Student: The target is a DUF971 domain-containing protein from the Bacteroidota/Chlorobiota group, and the binder is a 67-residue minibinder.

Target: MSMQPTKLDVFQSTQQLHIEWPDGKIHELPFFGLRKNCPCVVCRGGHEKMGQFELELFFVQPTGLMEELRMKSLKAVGRHAIRITWSDGHNDGMYRHEDLYEWGEYVGAKQG

Starting binder: MNLEDENFVESHKEFMKEEIIDVILENGTTSPEEIKKEILEEFADFGPEEAEYYSELLIYVLREILA

Modelled complex:
Amino acid sequence: MSMQPTKLDVFQSTQQLHIEWPDGKIHELPFFGLRKNCPCVVCRGGHEKMGQFELELFFVQPTGLMEELRMKSLKAVGRHAIRITWSDGHNDGMYRHEDLYEWGEYVGAKQG
Amino acid sequence: MNLEDENFVESHKEFMKEEIIDVILENGTTSPEEIKKEILEEFADFGPEEAEYYSELLIYVLREILA
């Protein structure tokens, strides 16, 4: 049974999604990393040069249009995932809570 | 339709199982048709590639659980 976030906060000015979890952990995930690791079939197939998740991208500074990237909406998909709509029009990613937790642990351990 | 990606299928199989179990418990049903209807609505707004892929995975997982 995957954990469900207890709180999701979107910070457009710092381009971060903050996630609170039932175990008391708080994770801070940069938009660029979330967008580049979008789990949709197109993005996985090399749309963004990524065929699988590359968590080092959470530490890359966005350039160009990605400097203005915003999260337009965030909606639940069932009880175990969220869907994100990005300002570039992309909205096909189903972000599983299990992946978001693991990504948050990775980012926290690397300390940005 | 590429359920040949074993790593993707195995990792998302558990997600689908959890969703199916939630529908069974919340609706008091084991009807495959009702379970499919509820879960497919969660994918209705995705693009056609995603909707097709997750629908096929749902059918596969549902068959394994209820057969």

Where is the site?

Tutor: It spans the target's strand residues V77, H80, A81, R83, M94 and R96, neighbouring loops, and a patch around V41. All structures here are predicted, and the binding outcomes are computed from them rather than measured.

Student: Take S31N with Y54F. Binder S31 has no steady contact, while Y54 rests on target M94. Does this variant bind more tightly than the start?

Tutor: No, less tightly, by prediction. Its pose is uncertain, and neither mutation can be singled out.

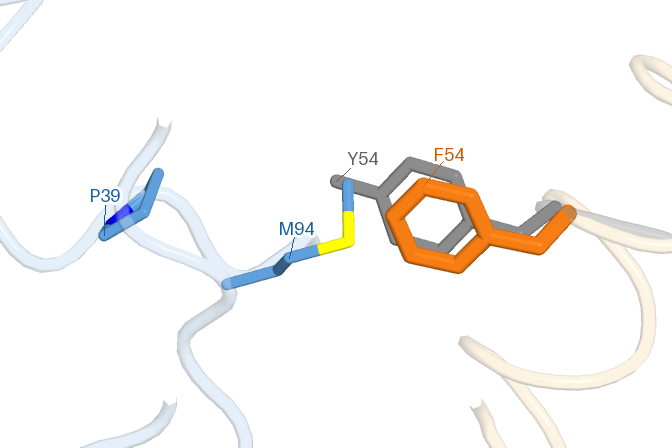
Y54F on the earlier pose near target P39 and M94, with the old side chain gray, the new one orange and target residues blue. Each close-up shows one of several predicted models, with close polar atoms joined by dashes; the discussion ignores those that don't recur across predictions.

Student: Binder N7 has no steady contact. What happens to binding with N7D?

Tutor: It likely stays put. The aspartate finds no partner either, and binder E18 loses its hydrogen bond to target M1.

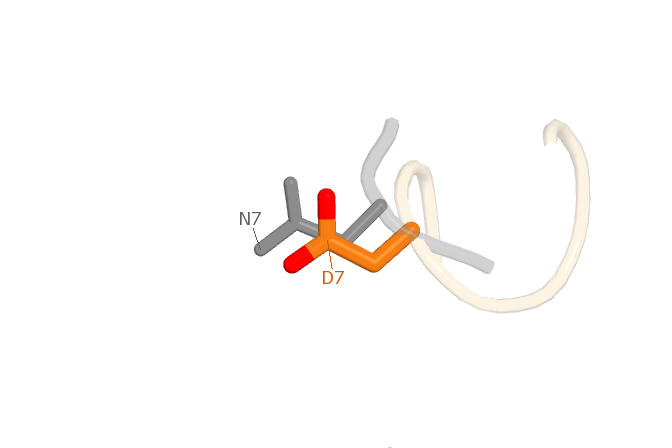
N7D, with no target residue near enough to draw.

Student: Binder D22 touches target R79 and hydrogen-bonds to H80; F43 grazes target V77 and M94. Could D22Q with F43Y tighten the hold?

Tutor: No, a looser hold is predicted, with no reliable pose. Removing a negative charge beside arginine may cost something, as might adding a hydroxyl near nonpolar side chains.

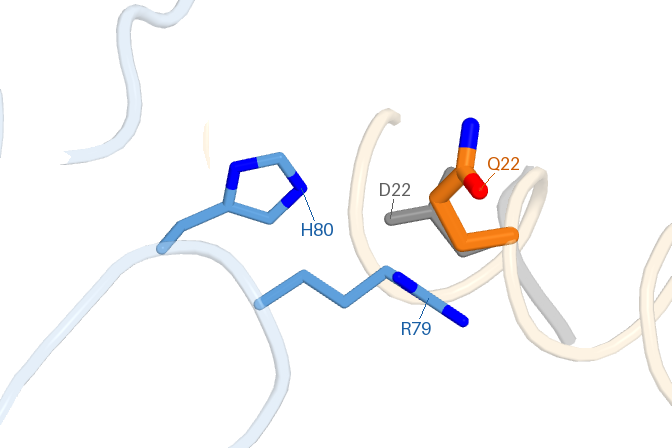
D22Q beside target R79 and H80.

Student: Binder D45 hydrogen-bonds through its backbone to target R83. Is the D45E variant tighter or looser?

Tutor: Neither; predicted affinity is about the same. Glutamate keeps that bond and adds a salt bridge to R83, whose benefit may be offset by giving up water and flexibility.

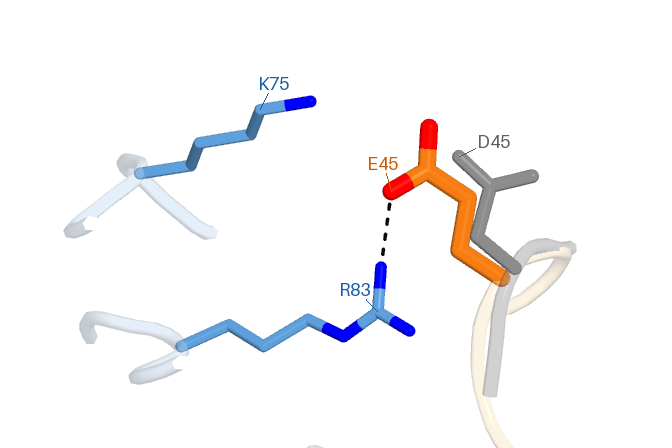
D45E beside target K75 and R83.

Student: Binder F8 lies against target R44, E18 hydrogen-bonds to target M1, S2 and H80, D22 to H80, and G47 to D92. Is combining F8D, E18Y, D22Q and G47R expected to enhance or reduce affinity?

Tutor: It is expected to reduce it. No dependable pose emerges, but losing acids around target H80 or crowding the glycine's loop could contribute.

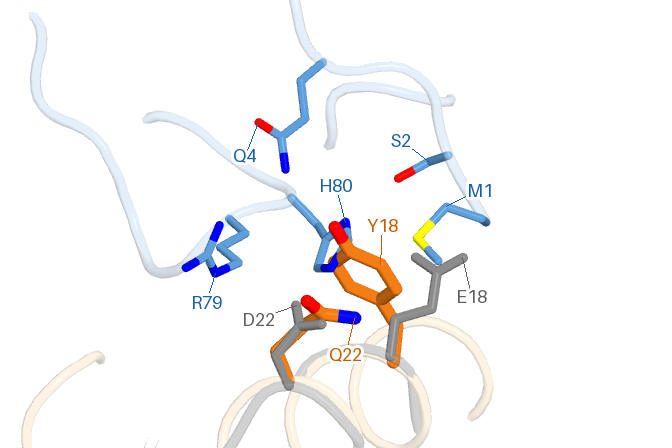
E18Y and D22Q on the earlier pose, near target M1, S2, R79 and H80.

Student: Binder D5 lacks a steady contact. Does D5Y bind more tightly?

Tutor: No, about as tightly in the model, though the pose is too doubtful to say what tyrosine touches.

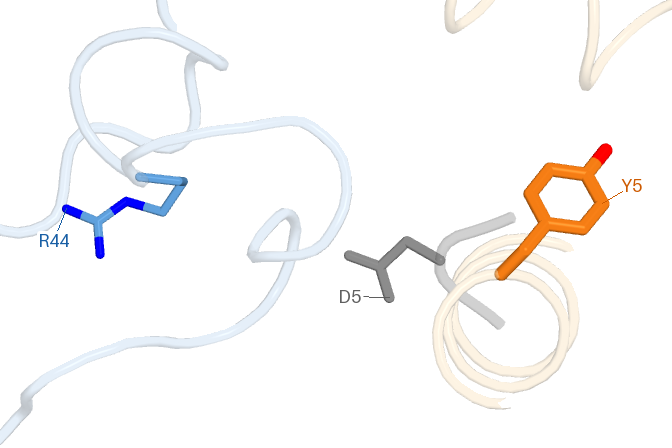
D5Y near target R44.

Student: Binder F43 grazes target V77 and M94; E50 meets target C40 and D92 and hydrogen-bonds to V41's backbone. What happens with F43K and E50L?

Tutor: Binding likely goes down, and the pose is unresolved. Leucine's side chain cannot make that hydrogen bond, and lysine brings charge to a greasy patch, so either could be responsible.

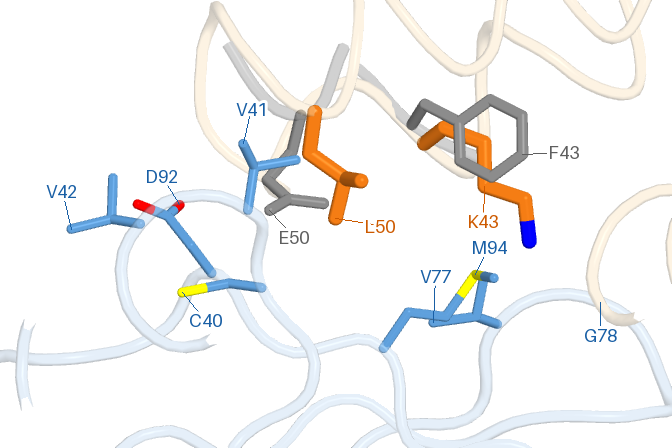
E50L and F43K on the earlier pose, near target C40, V41, V77, D92 and M94.

Student: Binder E18 and D22 bond to target H80, E26 forms a salt bridge with target R79, and E42 touches target G78. Could E18V, D22Y, E26Q and E42T tighten the hold?

Tutor: No, the modelled hold loosens, without a trustworthy pose. Stripping these acids plausibly leaves target R79 and H80 short of partners.

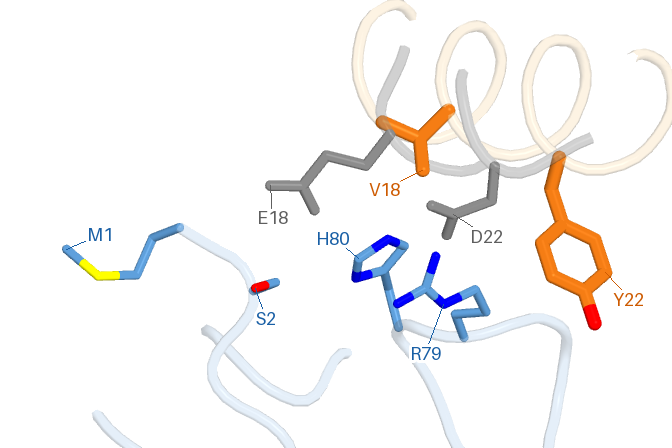
E18V and D22Y near target M1, S2, R79 and H80.

Student: Binder S11 makes a backbone hydrogen bond to target R96. Is S11G tighter or looser?

Tutor: Tighter, by prediction, so it becomes the working design. The bond survives, while binder E18 loses its bond to target M1. The contacts don't explain the gain; perhaps glycine lets the backbone settle more comfortably.

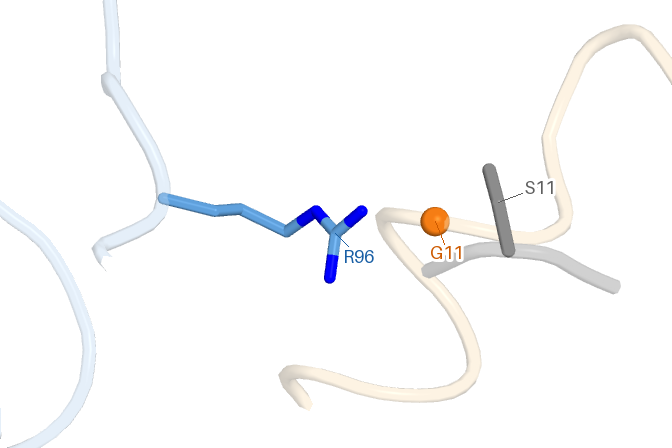
S11G beside target R96.

Student: Binder F8 now has no steady contact, E26 pairs with target R79, E50 bonds to target V41, and Y53 rests on target V41 and M50. Should F8L, E26R, E50F and Y53K enhance or reduce affinity?

Tutor: A large reduction is expected, with no reliable pose. Arginine facing target R79 could be repelled, and the other mutations may sacrifice hydrogen bonding and packing around target V41.

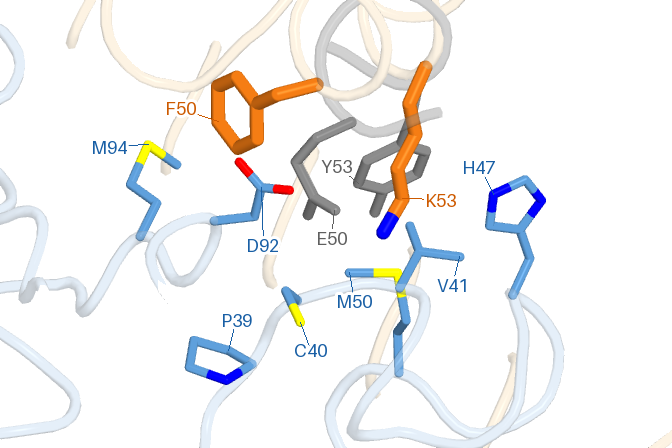
E50F and Y53K on the earlier pose, near target C40, V41, M50 and D92.

Student: Binder H12 touches target M50, E18 bonds to target S2, E49 brushes target V41 and V42, and E50 bonds to V41. Does a variant with H12N, E18D, E49T and E50L bind more tightly?

Tutor: No, less tightly in the prediction, and its placement is uncertain. E50L again appears in a setback, though never alone, and the shorter acid at 18 may not reach its partners.

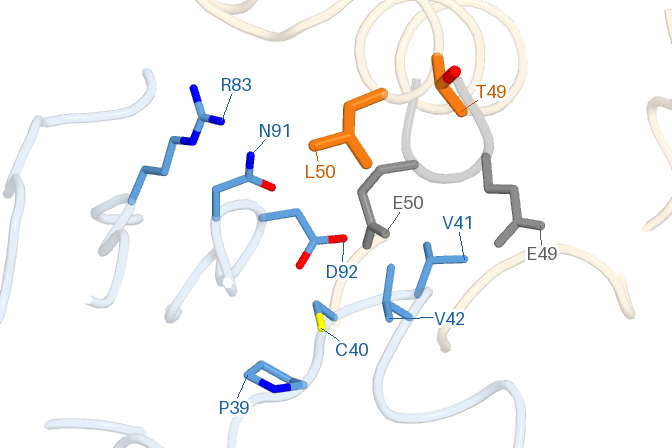
E50L and E49T near target C40, V41, V42 and D92.

Student: Binder E26 pairs with target R79, and F46 nestles against target V77, R83 and D92. What happens with E26W and F46D?

Tutor: Binding likely drops sharply. The pose is unclear, but the pair removes a salt bridge and replaces a well-packed ring with an acid near target D92, which could repel it.

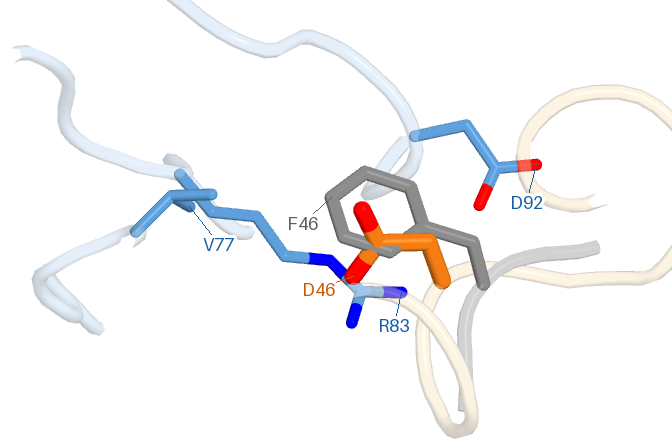
F46D on the earlier pose, near target V77, R83 and D92.

Student: Binder Y54 still rests on target M94. Could Y54F alone tighten the hold?

Tutor: Yes, a tighter hold is predicted, and it joins the working design. Phenylalanine keeps the M94 contact, perhaps without the cost of burying a hydroxyl. The earlier setback included S31N and lacked S11G, so context may matter.

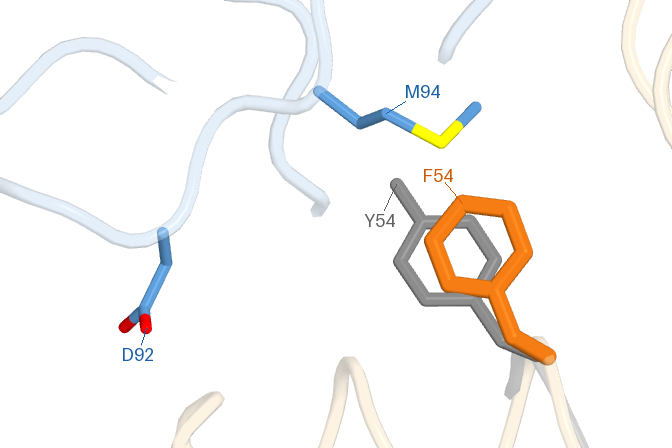
Y54F beside target D92 and M94.

Student: Binder N7 grazes target H47, S31 has no steady contact, E42 bonds to target G78's backbone, and E49 touches target V41. With N7D, S31N, E42L and E49L, is the variant tighter or looser?

Tutor: Tighter in the model, and all four carry forward. D7 makes a backbone hydrogen bond with target G51, N31 stays unengaged, L42 lies against target G78, and L49 brushes target V41 and V42. Leucines may suit these nonpolar edges, but no mutation earns individual credit.

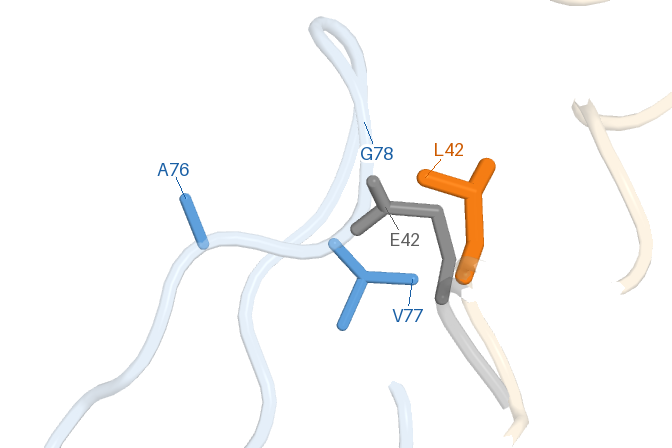
E42L beside target A76, V77 and G78.

Student: Binder H12 now barely reaches target P39, M94 and R96. Is H12W expected to enhance or reduce affinity?

Tutor: It is expected to reduce it greatly. Tryptophan packs against M94 and R96, and binder F43 gains M94, but binder F15 and F43 lose target V77, and Y53 loses target R44. The bulky ring probably pushes its neighbours out of place.

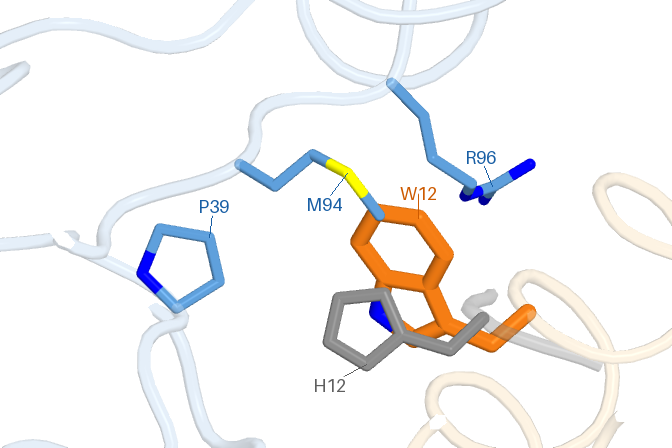
H12W beside target P39, M94 and R96.

Student: Binder L3 has no steady contact, and V9 skims target R44. Does L3Y with V9S bind more tightly?

Tutor: Yes, more tightly by prediction, and both enter the working design. Y3 packs against and hydrogen-bonds to target H47, while S9 meets target M50. Binder H12, F43 and Y53 gain target M50, M94 and H47 respectively, as F8 lets go. The N-terminal loop seems to find a better seat, through either mutation or both.

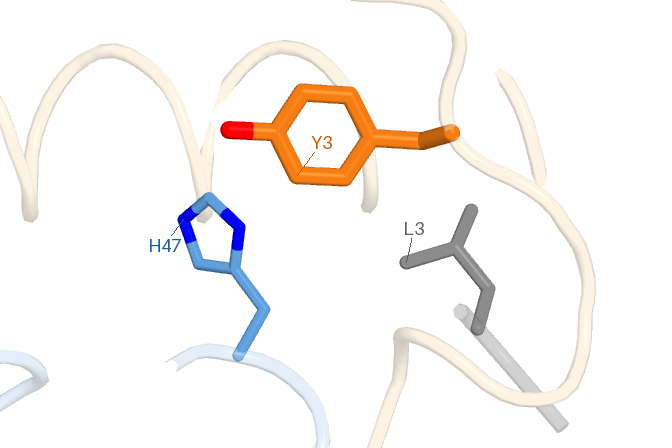
L3Y beside target H47, with the old binder laid onto the new pose.

Student: Binder E18 bonds to target S2 and touches H80; F43 rests on target M94. What happens with E18R and F43L?

Tutor: Binding likely falls steeply, leaving no dependable pose. Reversing the charge may disrupt the polar contacts, and leucine may cover M94 less well than a ring.

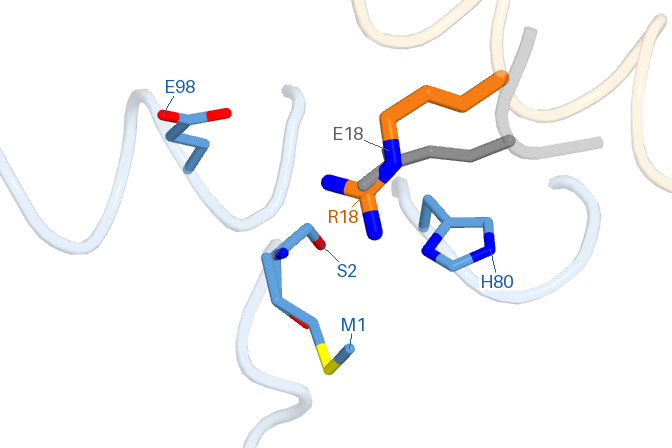
E18R on the earlier pose, near target M1, S2, H80 and E98.

Student: Binder G11 bonds to target R96, and F46 sits against target V77, R83, D92 and M94. Could G11A with F46V tighten the hold?

Tutor: No, a far looser hold is predicted, with an uncertain pose. Valine probably underfills the ring's space, and position 11 may prefer no side chain, as S11G suggested.

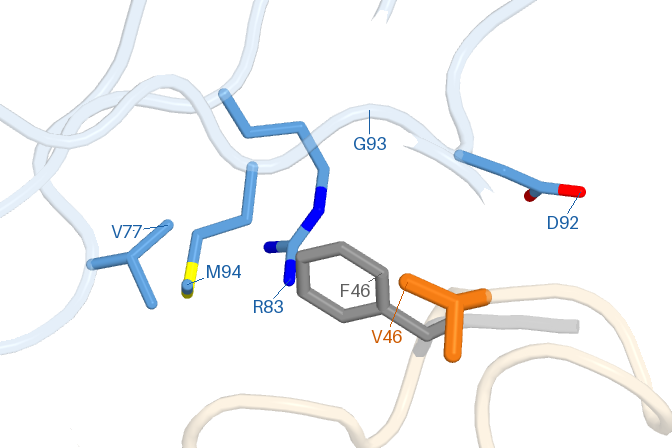
F46V near target V77, R83, D92 and M94.

Student: Which design is best overall?

Tutor: The one carrying L3Y, N7D, V9S, S11G, S31N, E42L, E49L and Y54F. It is predicted to bind far better than the start, with a confidently modelled interface.

Final binder: MNYEDEDFSEGHKEFMKEEIIDVILENGTTNPEEIKKEILELFADFGPLEAEYFSELLIYVLREILA

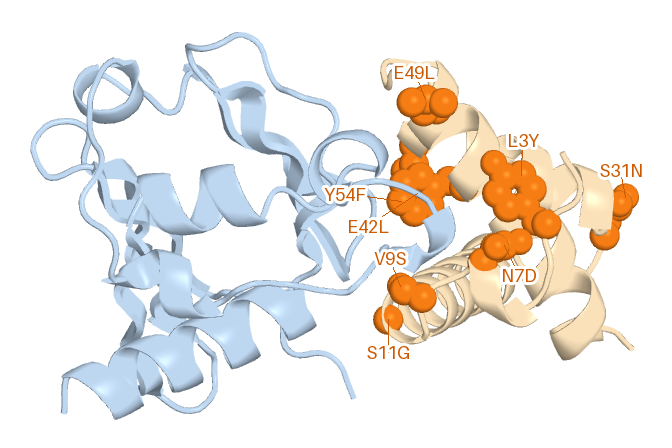
The final complex, with the target pale blue, the binder pale orange and side chains that differ from the start as orange spheres.

Student: What does this target want from a binder?

Tutor: The predictions favor an aromatic core, with binder F15, F43, F46 and F54 around target M94, and F46 also covering V77. Beside it, they favor acids: binder E18, E19 and D22 at target H80, E26 at target R79, and E50 reaching target V41's backbone. Glycine suits position 11, and the backbone of binder D45 and G47 meets target R83 and D92. At the edges, the favored combinations place leucines at 42 and 49, serine at 9, and tyrosines at 3 and 53 against target H47.

They disfavor tryptophan at 12, and variants that shrink or charge the core rings or remove the acids at 18, 22, 26 and 50. Those latter warnings rest on combined mutations with uncertain poses, so each position's share remains unknown.